Student: A tyrosine sits on a helix of this site, with valines and positively charged side chains nearby. It belongs to our target, the transcription regulator PadR N-terminal domain-containing protein from Thermoproteaceae.

The target sequence is: MRAYQRFKRCIGQGNLWLYVVSILNRRGPLHGYAIIQELRRLGFNVSSVYGYVLLKRMVADGVLVEVEEGGKKLYAPSERAVENFKKALEELQTLLRQLS

The starting minibinder, 83 residues long, is: MSRKQRQINALVDYHMLALGPRMAGSKAARRRARRLVEEAFRLSDSASEAIDIAVNMGLDAAAEIDNEEGVREGEKLKKRLKA

The predicted pose of the binder on its target:
Amino acid sequence: MRAYQRFKRCIGQGNLWLYVVSILNRRGPLHGYAIIQELRRLGFNVSSVYGYVLLKRMVADGVLVEVEEGGKKLYAPSERAVENFKKALEELQTLLRQLS
Amino acid sequence: MSRKQRQINALVDYHMLALGPRMAGSKAARRRARRLVEEAFRLSDSASEAIDIAVNMGLDAAAEIDNEEGVREGEKLKKRLKA
Repeated sequence: MRAYQRFKRCIGQGNLWLYVVSILNRRGPLHGYAIIQELRRLGFNVSSVYGYVLLKRMVADGVLVEVEEGGKKLYAPSERAVENFKKALEELQTLLRQLS
Repeated sequence: MSRKQRQINALVDYHMLALGPRMAGSKAARRRARRLVEEAFRLSDSASEAIDIAVNMGLDAAAEIDNEEGVREGEKLKKRLKA
């Protein structure tokens, strides 16, 4: 059913920033390949190239910041992204109540 | 040969270096590296973005096998291609 597939995209592939922020909140800063592996482990269809494009664009959009540790480039969520992630979770809880 | 093709060729050569000596003669690995670099250009909004993406992939690959040359050469190549 096309409506259900749209819903699945909205809560998944269409909003991968939610999962990236969640991963980084749990694990701390990670390099790009590690984040892509975590997304794949969650079942997302993310090619290596597409994954690196997404991460770079999330930095440009202010979702992620780049940090350096020991000469390695890592990613961490911005303060705004952590704040918006919390708000998104609260909104999802509200929606679940409204729909049930 | 266009600037874009020269950039792609240089990035593919870099990827083979980043993958390490076990992969140096692999035609299959070189074809895969070319597909990845070309896809980076196709998916990116600018050559500068594509170069960053392609080098970042190689830097991570080099770091995975402790290829210090691959890390140094990746940073050097990024500066050269974006100059």

How are its variants judged?

Tutor: Every complex here is a computed model, and every outcome is a prediction drawn from it. Each step makes one or more swaps in the current lead, the best design so far, and is compared with it.

Student: Step one is Ser44Trp, at a binder loop serine that only grazes target Arg57. What happens?

Tutor: It is predicted to diminish binding sharply, and the model finds no reliable placement for the binder. The loop may lack room for so large a ring.

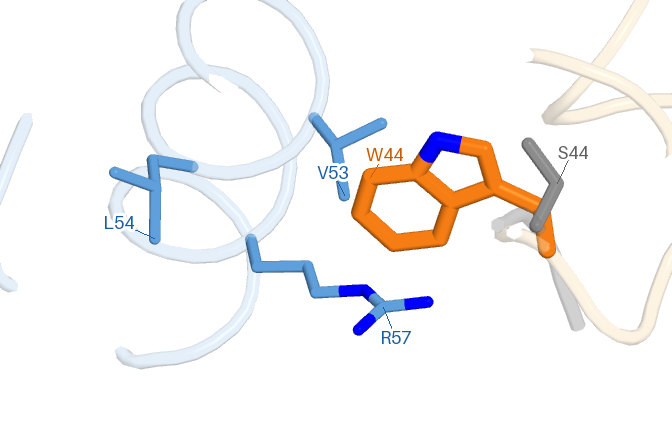
Ser44Trp is laid onto the earlier design's pose near target Val53, Leu54 and Arg57, with the old side chain gray, the new one orange and target residues blue. Each close-up shows one of several predicted models, with close polar atoms joined by dashes; the text goes by what most predictions agree on, which may be fewer bonds.

Student: What about Asp60Leu? This aspartate, on binder helix 3, rests against target Tyr33 and Tyr52, hydrogen bonding to Tyr52 and the Tyr33 backbone.

Tutor: Predicted binding diminishes greatly, leaving no trustworthy complex. Leucine is similar in shape, but its side chain cannot accept hydrogen bonds, which probably accounts for the loss.

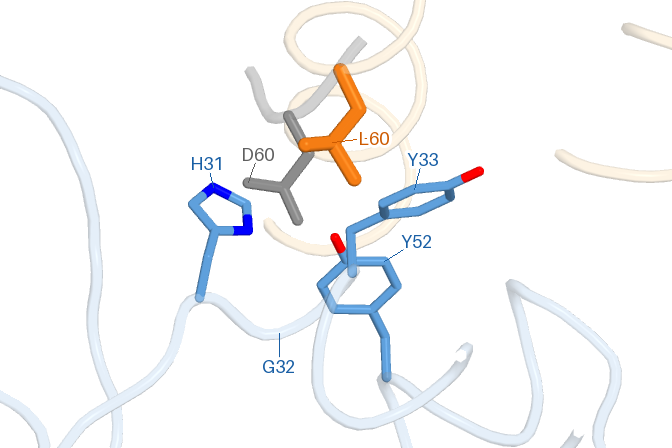
Asp60Leu is shown with target Gly32, Tyr33 and Tyr52.

Student: On the same helix, Met57Ile changes a residue lying against target Val49 and Tyr52.

Tutor: This too is predicted to diminish binding severely, and the binder's position becomes uncertain. Both residues are hydrophobic, but isoleucine branches near the backbone and may not fit where flexible methionine does.

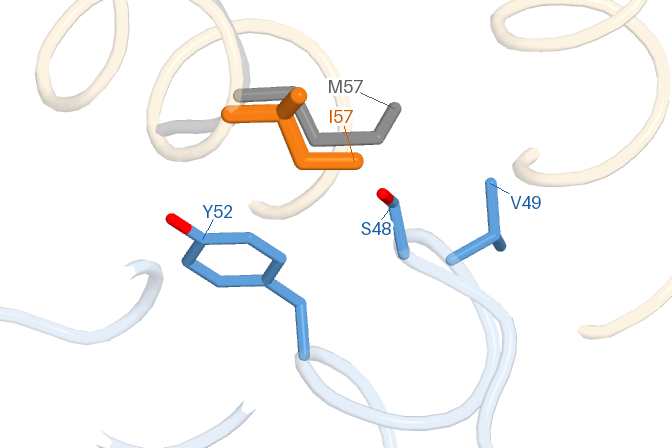
Met57Ile appears beside target Ser48, Val49 and Tyr52.

Student: How does Asp45Arg fare? That binder loop aspartate forms a salt bridge with target Arg57.

Tutor: The swap is predicted to boost binding and enters the current lead. The new arginine lies against target Arg57, bringing like charges close. Arginines can stack, but these contacts don't really explain why that should beat a salt bridge.

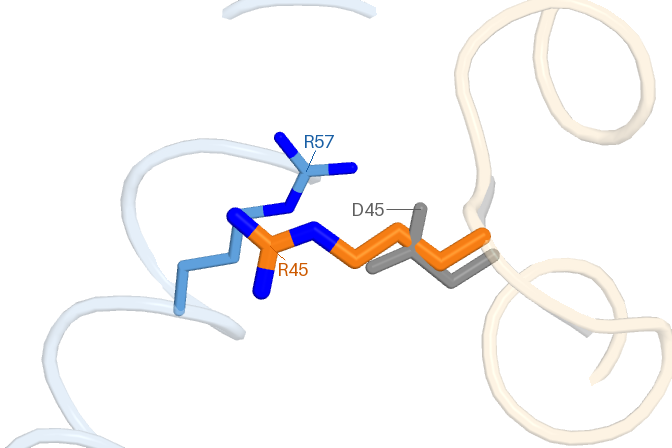
Asp45Arg is shown next to target Arg57.

Student: Then comes Arg45Gln/Asp60Phe. Binder Arg45 touches target Arg57, while binder Asp60 now hydrogen bonds to target Tyr52 and the backbone of Gly32 and Tyr33.

Tutor: Together they are predicted to diminish binding heavily, with no dependable docking. I suspect the loss of the aspartate's hydrogen bonds, given the leucine result, though this step cannot separate the swaps.

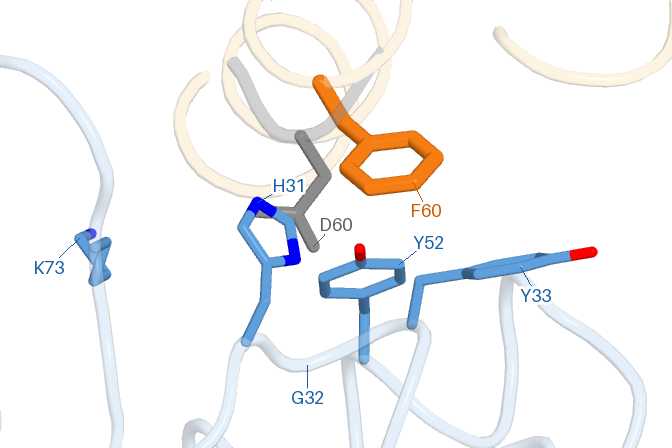
Asp60Phe is shown among target Gly32, Tyr33, Tyr52 and Lys73.

Student: What about Asp52Ser/Asn56Val? Binder Asp52 makes a salt bridge with target Lys56, and binder Asn56 touches target Tyr52 and hydrogen bonds to target Lys73.

Tutor: The pair is predicted to diminish binding, so it is dropped. Serine still meets target Lys56 and valine target Tyr52, but both polar links disappear, as do binder Asp60's bonds to the target backbone. Any of these losses could contribute.

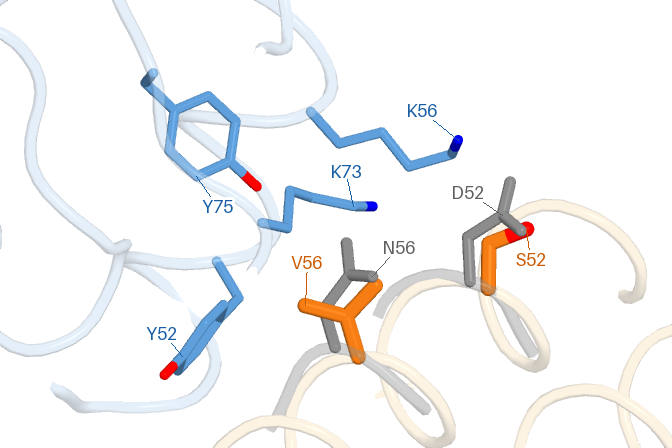
Asp52Ser/Asn56Val appears with target Tyr52, Lys56 and Lys73.

Student: And Asp52Trp alone, replacing that same partner of target Lys56?

Tutor: Binding is predicted to diminish steeply. Tryptophan touches the lysine without pairing with its charge, and binder Ile53 loses contact with it. The missing salt bridge is a likely cause, perhaps compounded by bulk.

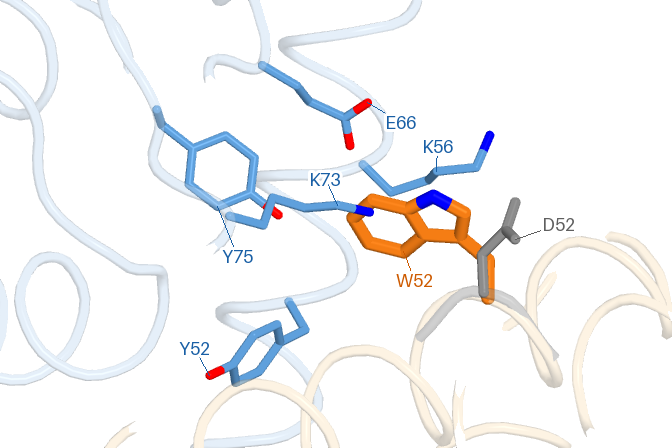
Asp52Trp is shown with target Tyr52, Lys56, Glu66, Lys73 and Tyr75.

Student: Ile53Val shortens a binder residue nestled against target Tyr52, Val53 and Lys56. What follows?

Tutor: It is predicted to boost binding and is carried forward. The valine keeps target Tyr52 and Val53 but no longer reaches Lys56. Binder Glu49 gains packing against target Arg57, while binder Asn56 loses it against target Tyr52. A smaller side chain may let the helix settle more comfortably.

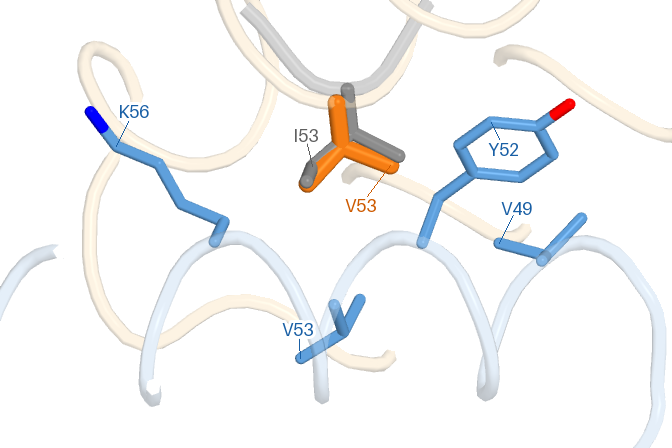
Ile53Val is shown facing target Val49, Tyr52, Val53 and Lys56.

Student: What does Glu64Arg do? This glutamate on binder helix 3 has no consistent target contact.

Tutor: Predicted binding is essentially unchanged, so the current lead stays. Arginine reaches target Tyr33, but that contact apparently adds little.

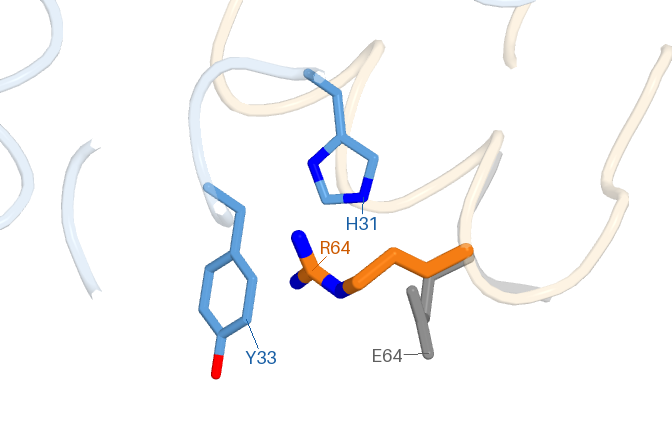
Glu64Arg appears near target His31 and Tyr33.

Student: And Ala63Ser, where the binder's alanine sits against target Lys72?

Tutor: The prediction is about level, and alanine is retained. Serine makes the same contact, suggesting that a small hydroxyl is tolerated without benefit.

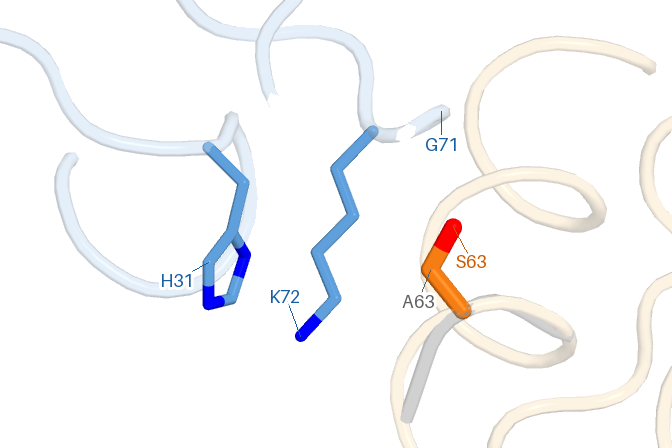
Ala63Ser is shown beside target His31, Gly71 and Lys72.

Student: Asp52Asn returns to the binder aspartate that pairs with target Lys56. How does it compare?

Tutor: It is predicted to diminish binding greatly. Asparagine still touches the lysine, but the salt bridge is gone. Since the size hardly changes, charge is probably what matters, which also fits the serine and tryptophan variants.

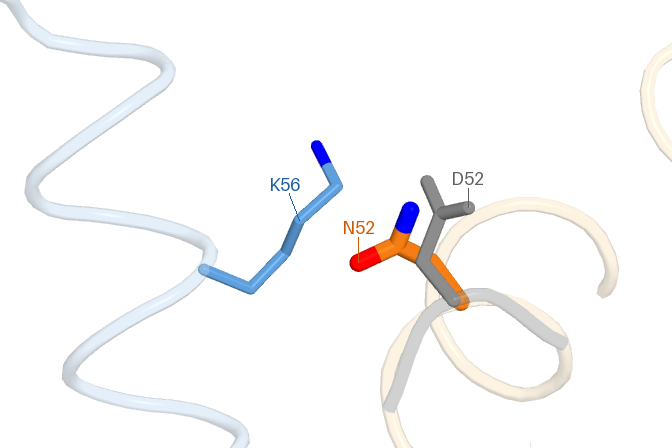
Asp52Asn is shown with target Lys56.

Student: Next is Ala40Val/Asp66Gln. Binder Ala40, on helix 2, just brushes target Val49, and binder Asp66, in a loop, has no stable contact.

Tutor: This combination is predicted to diminish binding and is set aside. Valine presses against target Val49 and binder Met57 gains target Ser48, but binder Leu36 loses Val49 and binder Asp60 loses its bonds to the target backbone. Added bulk might shift the binder, although neither swap can be blamed alone.

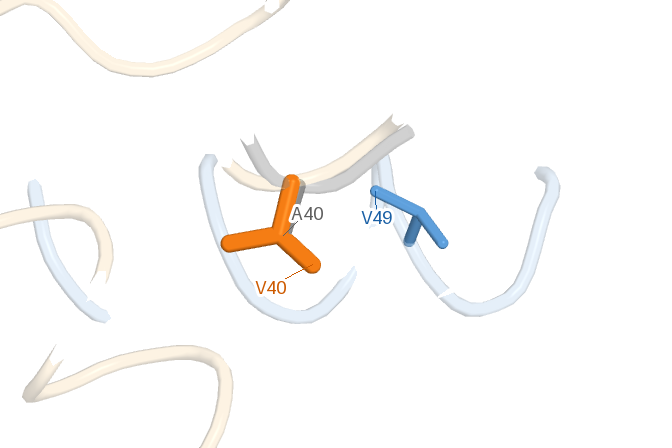
Ala40Val appears next to target Val49.

Student: Glu39Arg reverses a binder charge that also rests against target Val49. Does it matter?

Tutor: Predicted binding holds roughly steady, and the swap is not kept. Arginine touches the same valine, so the contact probably relies on the side chain's carbon stretch more than its charge.

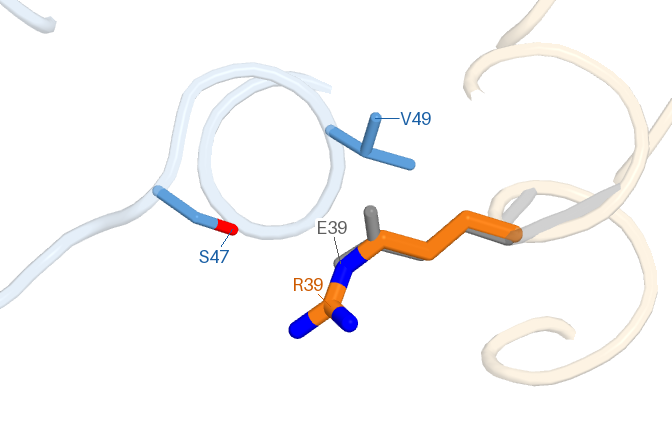
Glu39Arg is shown near target Ser47 and Val49.

Student: What about Val71Leu, on binder helix 4, where valine skims target Gly71?

Tutor: That is predicted to boost binding, and it joins the current lead. Leucine lightly brushes target Gly70, Gly71 and Lys72. Its longer reach may suit this loop, but such faint contacts leave the gain largely unexplained.

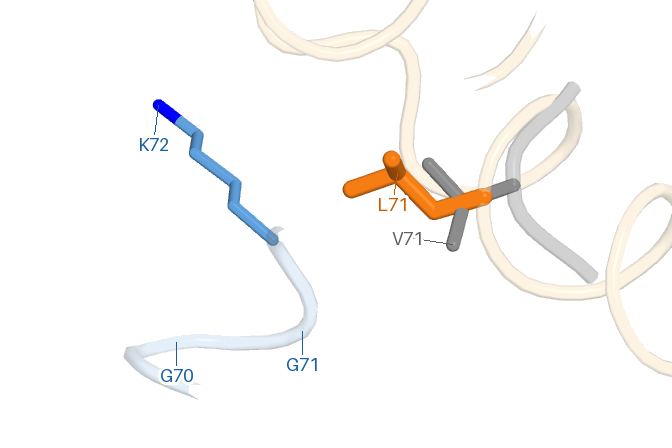
Val71Leu is shown alongside target Gly70, Gly71 and Lys72.

Student: And Leu36Gln/Lys78Arg? Binder Leu36 lies against target Val49, and binder Lys78 is near the similarly charged target Lys73.

Tutor: The pair is predicted to boost binding, so both are kept. Glutamine still touches target Val49, arginine remains near target Lys73, and binder Lys82 now approaches target Lys56, another like charge. These contacts offer no clear reason, and neither swap can take the credit alone.

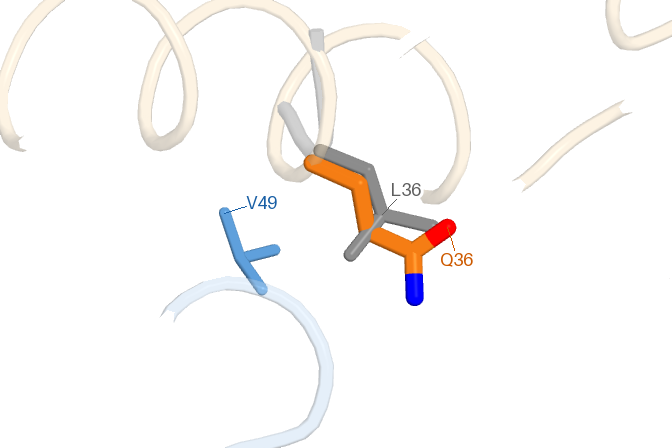
Leu36Gln appears beside target Val49.

Student: What happens with Ser44Met/Leu71Thr? Binder Ser44 grazes target Val53 and Arg57, and binder Leu71 grazes target Gly71.

Tutor: Binding is predicted to diminish drastically, and no convincing complex emerges. Methionine may crowd the loop, as suspected for tryptophan, but losing the leucine could also matter.

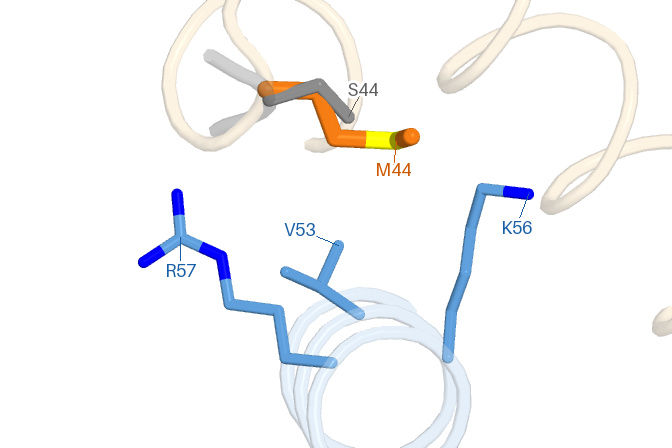
Ser44Met is shown with target Val53, Lys56 and Arg57.

Student: Which design comes out best overall?

Tutor: The current lead, carrying Leu36Gln/Asp45Arg/Ile53Val/Val71Leu/Lys78Arg. That set is predicted to boost binding greatly over the start, and its interface is modelled with confidence.

Its sequence is: MSRKQRQINALVDYHMLALGPRMAGSKAARRRARRQVEEAFRLSRSASEAIDVAVNMGLDAAAEIDNEEGLREGEKLRKRLKA

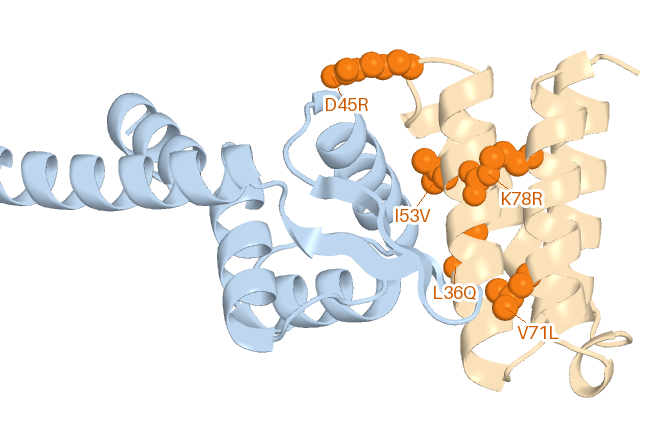
The whole final complex shows the target in pale blue, the binder in pale orange and side chains that differ from the start as orange spheres.

Student: So what does this target want from a binder?

Tutor: The predictions favor two aspartates on binder helix 3. Asp60 hydrogen bonds to target Tyr52 and the backbone of Gly32 and Tyr33, while binder Asp52 pairs with target Lys56. Between them, the binder's flexible Met57 and compact Val53 cover the hydrophobic patch of target Val49, Tyr52 and Val53.

Around that core, the models favor a small serine at binder position 44, arginine at 45, leucine at 71, and Gln36 with Arg78 as a pair. Binder Leu43 and Glu49 engage target Arg57, and binder Asp66 ends up paired with target Lys72, though no step isolates their roles. Binder positions 39, 63 and 64 tolerate the swaps tried.

The predictions argue against removing either core aspartate, putting isoleucine at binder position 57 or adding bulk at 44. They also suggest judging each salt bridge separately, since the one from binder position 52 appears crucial and the one from 45 dispensable.